# A minibinder for a bacterial 3-keto-5-aminohexanoate cleavage protein

We start with a 71-residue minibinder that lays its fourth strand along a strand of its target, a bacterial 3-keto-5-aminohexanoate cleavage protein.

The target: MASKITSLGILPEIEVFDTGHLWLAKKLVNEGLIKNPVLLQLCMGIPWGAPNDINTFMSLVNNIPKDWTWSAFSIGQFQIPYVALATLAGGNVRVGLEDNIWLEKGQLAKNYQLVEKAVNVIETSGSKVMSAKVVRETLRLKKQ

The starting design: DEIKLIEVVGAVAERISGDRFRFRVLMEIEFKGKDYLVIAYYLGTSEDKDEDLTDDDLDNEKISFTLFVEN

Backbone model:
């Protein structure tokens, strides 16, 4: 796996916890220190970065350059609600046991259950998960 | 298991602090009869952790999955 990954290349992802990190990310890209396609992740509601209310979330989203690829997530009970928020805002989503262990109140999750919920929210919202081909094109990945 | 690994196609480097990075794996998975390309956390800082990533690990480990949405 290690040698295969090295031969396939490595994409940088920028982790944004608050407005200052987004400002820095724009500077680094403008200076050519980070090359397109830019992959960015909004990490919402993680102390002591940006709060995860919808107004704060949209203020960050509204300042992301339109040609960047971005995802957003929040933690605990806000993980699944953030699938809906990110989807409606035109972004990508993140779920999993790293950020939330609960399927429902008092019920521990497995990763596949959280992925299932995320897919259901996306589809109910009128969107769909990108095919592998579209993702490869979006990230400008090499064939193979 | 419900999430099946098809192929690892690359990695994503997340900046932790300063010049330290965490690597996540860009992988193709099968879920409910469909193929997806996702970013999943699995590895430690700047090196591959282990080539024994299994379907059971994908279901039970404290990892995250980035899913790409088509609007």
């Amino acid at each position: 796996m290690a040698s295969k990954i090295t031969s396939l290349g490595i994409l940088p992802e920028i982790e944004v916890f608050d407005t200052g990190h987004l400002w820095l990310a724009k500077k680094l890209v403008n200076e050519g220190l980070i090359k397109n396609p830019v992959l960015l992740q909004l990490c919402m509601g993680i102390p002591w970065g940006a709060p995860n209310d919808i107004n704060t979330f949209m203020s960050l989203v509204n300042n992301i350059p339109k040609d960047w690829t971005w995802s957003a997530f929040s933690i605990g009970q806000f993980q699944i609600p953030y699938v809906a928020l990110a989807t409606l805002a035109g972004g990508n989503v993140r779920v999993g046991l790293e950020d939330n262990i609960w399927l429902e109140k008092g019920q521990l999750a497995k990763n596949y259950q959280l992925v299932e919920k995320a897919v259901n929210v996306i589809e109910t919202s009128g969107s769909k998960v990108m095919s592998a081909k579209v993702v490869r094109e979006t990230l400008r990945l090499k064939k193979q | 298991d419900e999430i099946k690994l098809i192929e690892v196609v690359g990695a994503v480097a997340e900046r932790i602090s300063g010049d330290r990075f965490r690597f996540r794996v860009l992988m193709e998975i099968e879920f409910k009869g469909k193929d997806y390309l996702v970013i999943a956390y699995y590895l430690g800082t700047s090196e591959d952790k282990d080539e024994d990533l299994t379907d059971d690990d994908l279901d039970n480990e404290k990892i995250s999955f980035t899913l790409f949405v088509e609007n």

Binder residues Ile63, Phe65 and Leu67 make backbone hydrogen bonds along the target stretch from Val93 to Glu98. The binder's Phe31 and Leu37 rest against target helices, while its own helix meets target Lys110 and Asn111. All the structures and binding effects we discuss come from computation, and none is an experimental measurement.

## 1. Glu14→Phe/Arg24→Ser/Asp59→Asn

Together, Glu14→Phe/Arg24→Ser/Asp59→Asn are predicted to improve binding greatly. The binder's Glu14 sits near two like charges, target Glu13 and Glu15, and its Arg24 pairs with target Glu13 but lies close to target Arg94. Neither replacement makes a lasting contact. Binder Asn59 keeps the backbone bond to target Asn111, and binder Tyr41 now reaches target Glu13 and Arg94. Relief of charge repulsion is a plausible reason, though we cannot credit any one mutation. All three carry forward in the best design so far.

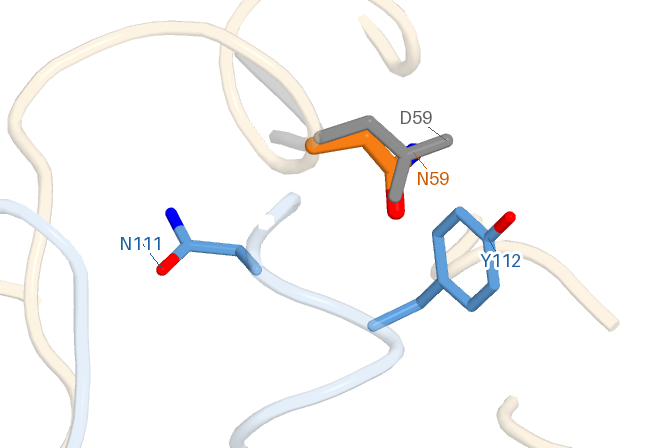
Binder Asp59→Asn, with the old side chain gray, the new one orange, and target Asn111 and Tyr112 blue. Here and below, any dashes link polar atoms that lie close in one sampled model; the description keeps to bonds found in a majority of the models.

## 2. Asn59→Gln

Against that design, Asn59→Gln is predicted to weaken binding. The backbone bond to target Asn111 survives the longer side chain, while binder Glu2 loses touch with target Tyr112. The contacts offer no clear explanation, and Asn59 stays.

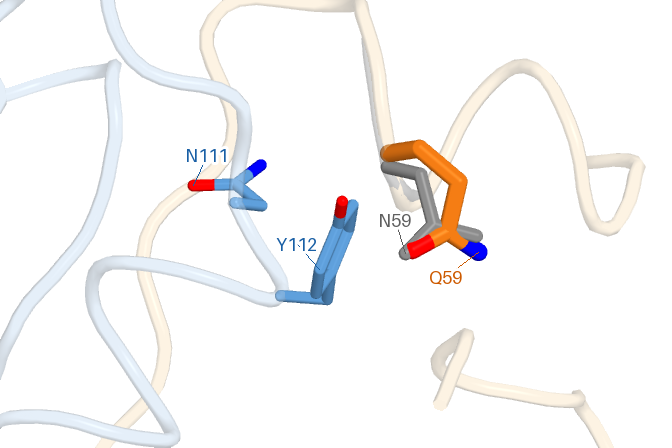
Binder Asn59→Gln beside target Asn111 and Tyr112.

## 3. Leu37→Gly

Leu37→Gly is predicted to impair binding. Leucine nestles against target Ala132, Val135 and Arg136, whereas glycine makes only a backbone bond to target Met130. The salt bridge from binder Glu28 to target Arg136 also goes. The new bond probably cannot repay the lost nonpolar contact, and we keep leucine.

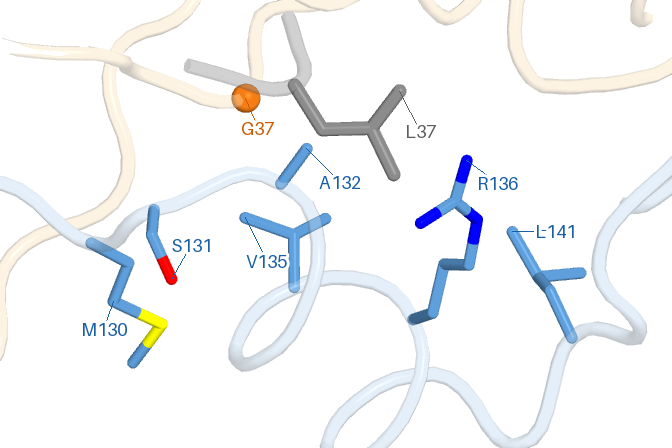
Binder Leu37→Gly with target Met130, Ala132, Val135 and Arg136.

## 4. Phe31→Val

Phe31→Val is predicted to weaken binding and is set aside. The ring spans Tyr112, Val115 and Glu116 on a target helix, but valine reaches only Val115. Though still hydrophobic, it seems too small to cover this surface.

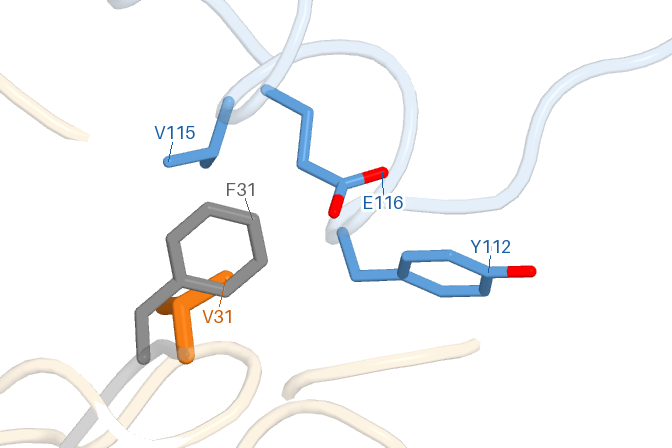
Binder Phe31→Val against target Tyr112, Val115 and Glu116.

## 5. Lys32→Ser/Ile63→Gln/Ser64→Gln

The combination Lys32→Ser/Ile63→Gln/Ser64→Gln is predicted to impair binding severely. Binder position 32 loses its salt bridge to target Glu116, while position 63 keeps its backbone bond to target Leu97. Binder Ser64 hydrogen-bonds to the target loop at Gly96, Glu98 and Asp99, but glutamine merely leans on target Arg94 and Glu98. Either polar loss could matter, and none of the three is kept.

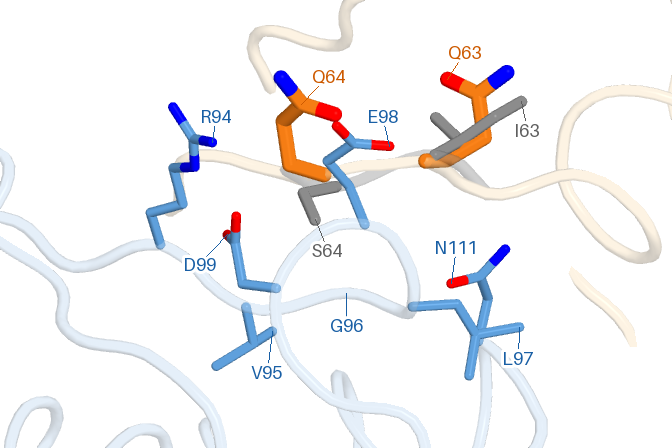
Binder Ile63→Gln/Ser64→Gln along target Arg94 through Asp99 and Asn111.

## 6. Asp52→Phe/Asn59→Leu/Ser64→Trp

Asp52→Phe/Asn59→Leu/Ser64→Trp is predicted to weaken binding greatly. The phenylalanine finds new contacts with target Met1 and Ile5, and the leucine with target Lys110 and Tyr112. Tryptophan, however, gives up serine's hydrogen bonds to the target loop. Added hydrophobic surface apparently does not compensate, although the three effects cannot be separated. The set is dropped.

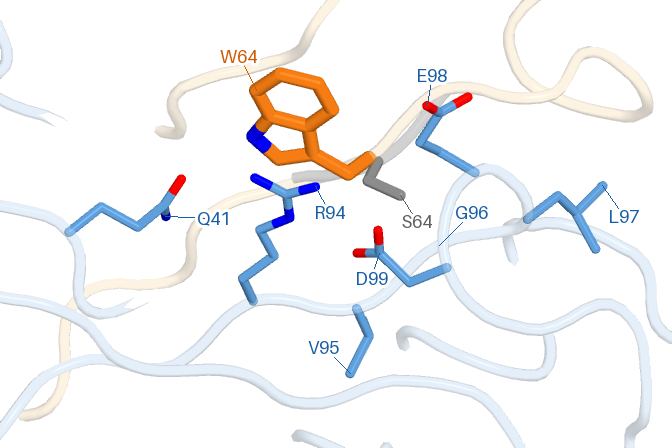
Binder Ser64→Trp near target Arg94, Gly96, Glu98 and Asp99.

## 7. Ser64→Tyr

On its own, Ser64→Tyr is predicted to impair binding. Like glutamine and tryptophan, tyrosine lies against target Arg94 and Glu98 without the loop hydrogen bonds. Binder Tyr41 also loses its hold on target Glu13 and Arg94. With the position isolated, we can infer that a small hydroxyl fits close to the target backbone where larger groups cannot. Serine stays.

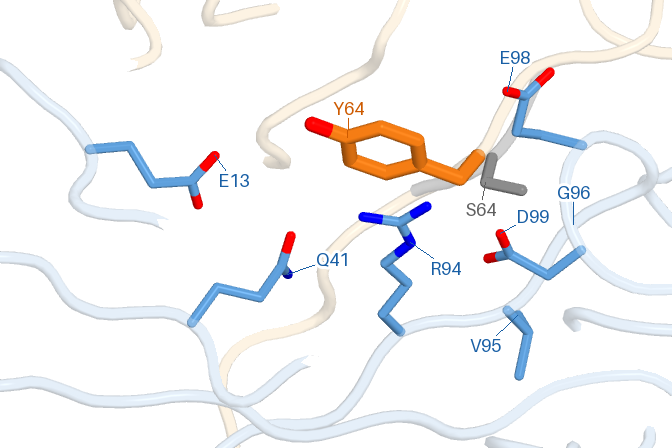
Binder Ser64→Tyr with target Glu13, Arg94, Gly96, Glu98 and Asp99.

## 8. Lys62→Pro

Lys62→Pro is predicted to weaken binding sharply and is not kept. Lysine touches target Leu97, while proline makes a backbone hydrogen bond to target Asn111. Meanwhile, binder Leu58 and Asn59 both lose their bonds to that asparagine. Proline restricts the backbone, so it may shift this loop and the preceding helix.

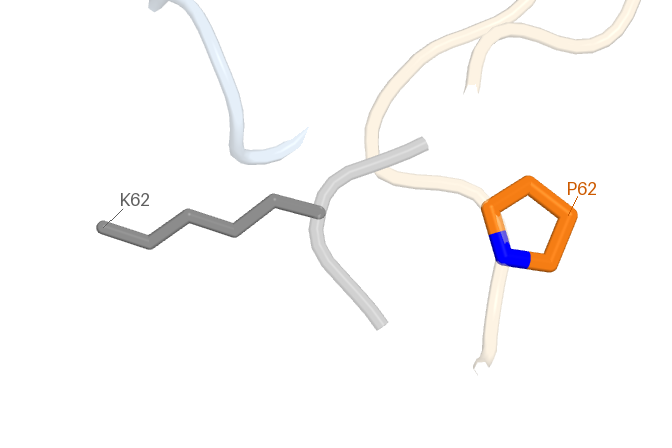
Binder Lys62→Pro, with the old binder overlaid on the new pose.

## 9. Arg22→Met/Asn59→Leu/Phe65→Trp

Taken together, Arg22→Met/Asn59→Leu/Phe65→Trp are predicted to impair binding greatly. Binder position 22 trades a salt bridge with target Glu98 for contact with target Glu15, and position 59 still bonds to target Asn111. Tryptophan keeps the strand pairing with target Val95, but its side-chain contact moves from target Asn111 to Val115. The lost charge pair or the bulkier ring could contribute, and we carry none forward.

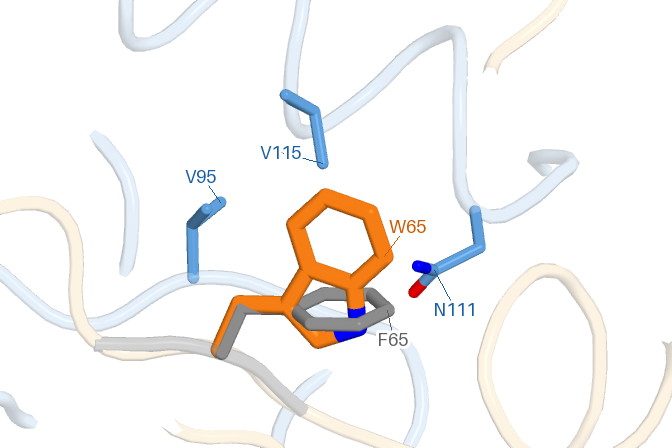
Binder Phe65→Trp among target Val95, Asn111 and Val115.

## 10. Phe65→His

The single mutation Phe65→His is predicted to weaken binding. The backbone bond to target Val95 holds, but the ring's contact with target Asn111 disappears. A smaller, more polar ring probably fills this space less well, so phenylalanine remains.

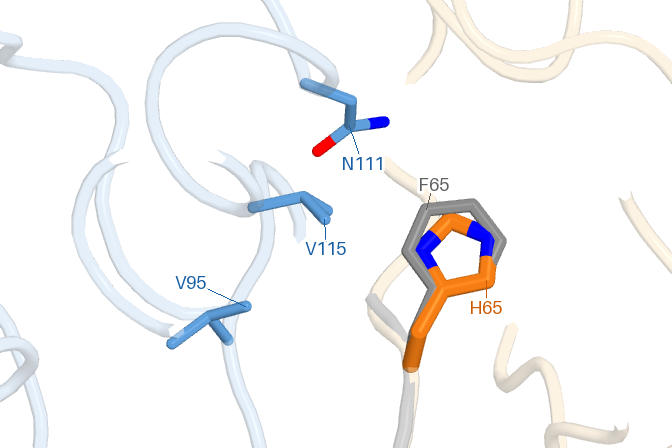
Binder Phe65→His beside target Val95, Asn111 and Val115.

## 11. Tyr41→Phe/Leu58→Arg/Phe65→Tyr

Tyr41→Phe/Leu58→Arg/Phe65→Tyr is predicted to impair binding and is discarded. Binder positions 58 and 65 keep their contacts. Without its hydroxyl, binder position 41 still touches target Arg94 but loses hydrogen bonds to target Glu13 and Gln41. That is the most visible loss, though this trial does not isolate it.

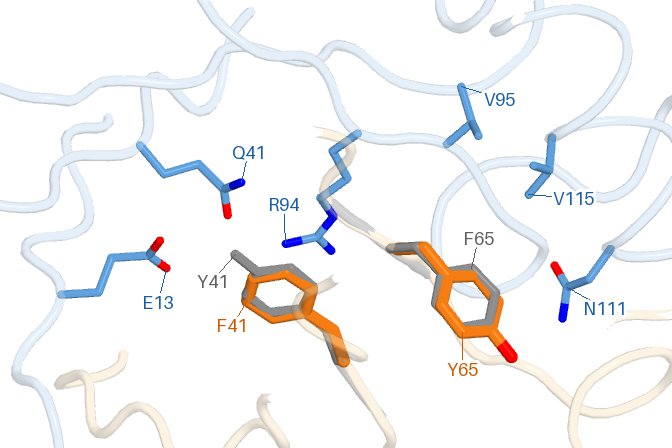
Binder Tyr41→Phe/Phe65→Tyr with target Glu13, Gln41, Arg94, Val95 and Asn111.

## 12. Phe31→Ile/Leu58→Phe/Glu70→Lys

Phe31→Ile/Leu58→Phe/Glu70→Lys is predicted to weaken binding by a wide margin. Binder positions 31 and 58 retain their partners. The new lysine keeps the backbone bond to target Lys128 but no longer rests against it, perhaps because both are positive. Binder Asn60 and Ile63 also lose bonds to target Lys110 and Asn111, respectively. The cost may be shared, and the set is left behind.

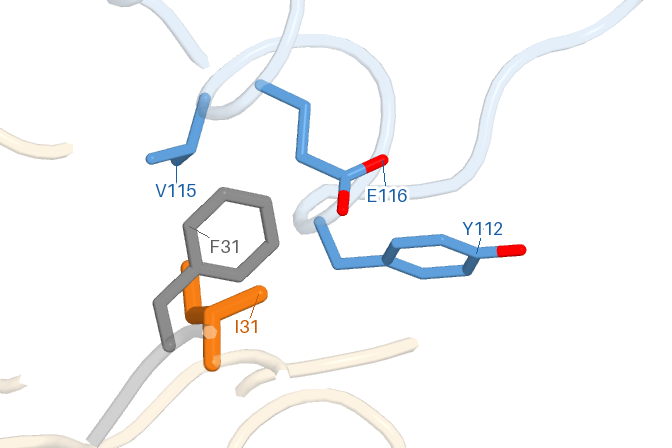
Binder Phe31→Ile against target Tyr112, Val115 and Glu116.

## 13. Glu28→Lys/Lys32→Arg/Leu37→Lys

As a group, Glu28→Lys/Lys32→Arg/Leu37→Lys are predicted to impair binding. Arginine preserves the salt bridge to target Glu116. But binder position 28 loses its bridge to target Arg136, and binder Lys37 brings a positive charge beside that same arginine. Charge mismatch is a reasonable inference, and the best design so far stands.

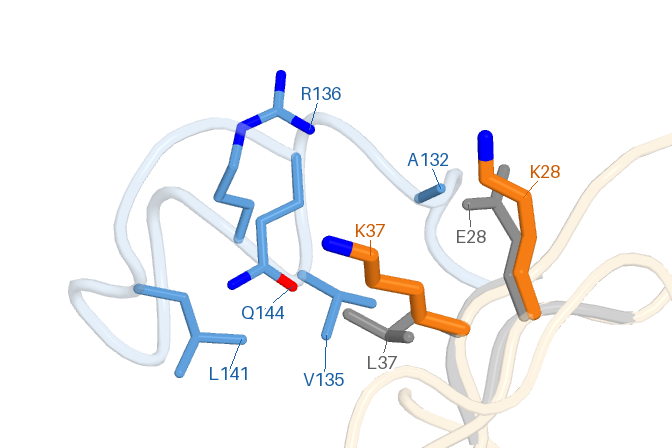
Binder Glu28→Lys/Leu37→Lys near target Ala132, Val135 and Arg136.

## 14. Leu67→Pro

Leu67→Pro is predicted to leave binding about the same. Proline has no amide hydrogen and loses the backbone bond to target Val93, though it still touches that residue. Binder Thr66 gains a hydrogen bond to the same target backbone, which may compensate. Leucine is retained.

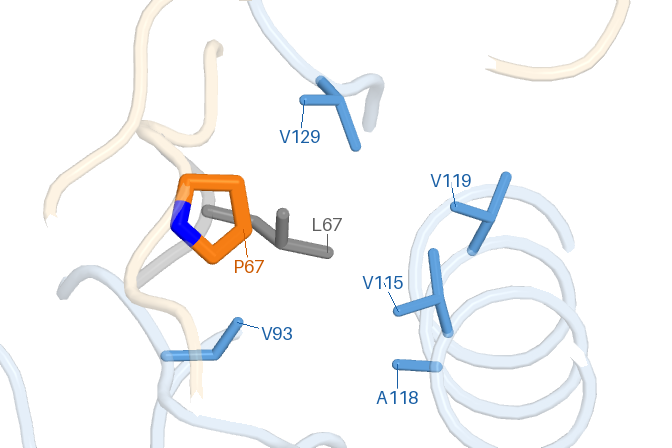
Binder Leu67→Pro among target Val93, Val115, Ala118, Val119 and Val129.

## 15. Asp50→Pro

Asp50→Pro is predicted to strengthen binding. Neither residue makes sustained contact with the target from this loop, although elsewhere binder Glu70 gains a salt bridge to target Lys128. Proline might steady the loop, but the contacts do not establish a cause. The mutation joins the best design so far.

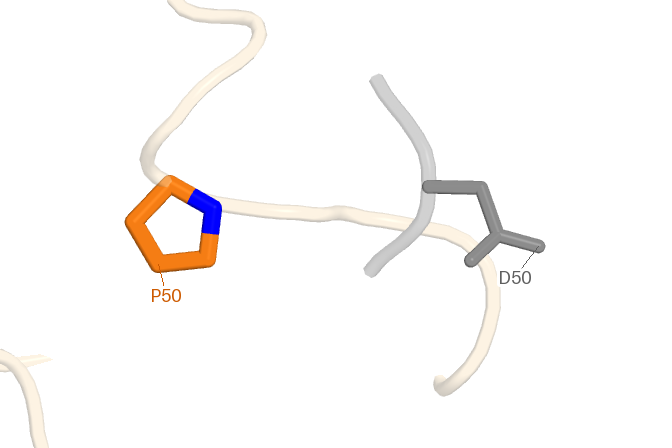
Binder Asp50→Pro, with the old binder superimposed on the new pose.

## 16. Lys62→Asp

On that background, Lys62→Asp is predicted to make little difference to binding and is not adopted. Lysine lies against target Leu97, whereas aspartate only grazes target Leu97 and Glu98. Tolerance of a reversed charge suggests that proline's earlier cost here comes from backbone shape.

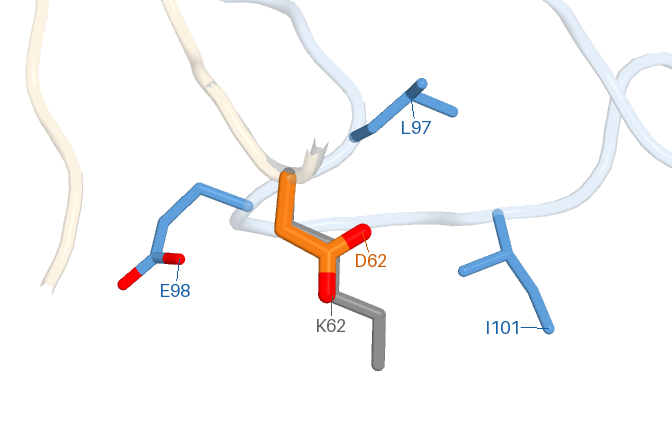
Binder Lys62→Asp near target Leu97, Glu98 and Ile101.

## What this target wants from a binder

The best design overall comes from trial 15. It carries Glu14→Phe/Arg24→Ser/Asp50→Pro/Asp59→Asn and is predicted to bind far better than the start, with a confidently modelled interface.

Its sequence: DEIKLIEVVGAVAFRISGDRFRFSVLMEIEFKGKDYLVIAYYLGTSEDKPEDLTDDDLNNEKISFTLFVEN

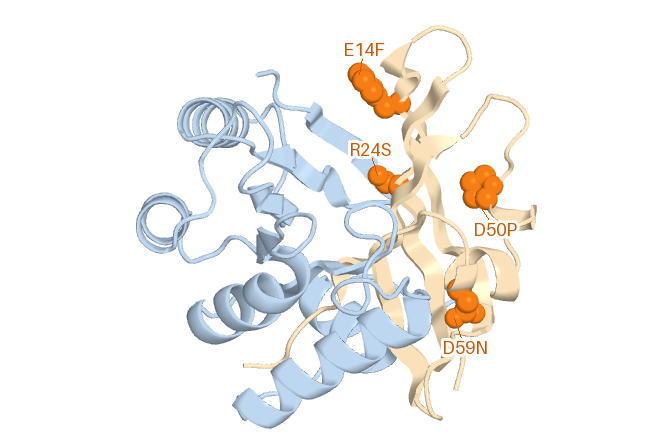
The final complex, with the target pale blue, the binder pale orange, and side chains that differ from the start as orange spheres.

The predictions favor a binder strand paired with target Val93 through Leu97, supported by backbone bonds to target Asn111. On that strand, they favor a small serine at position 64 to hydrogen-bond with the target loop, and phenylalanine at 65. Against the target helices, they favor the binder's broad Phe31 ring and nonpolar Leu37.

With less certainty, since the evidence comes from combined mutations, they favor the binder's Tyr41 hydroxyl and complementary charges: binder Glu28, Lys32 and Glu70 opposite target Arg136, Glu116 and Lys128, respectively.

They disfavor bulk at binder position 64, small side chains at 31 and 37, and probably like charges near target Glu13, Glu15 or Arg136. Proline depends on its place in the binder: it is favored at 50, tolerated at 67 and strongly disfavored at 62.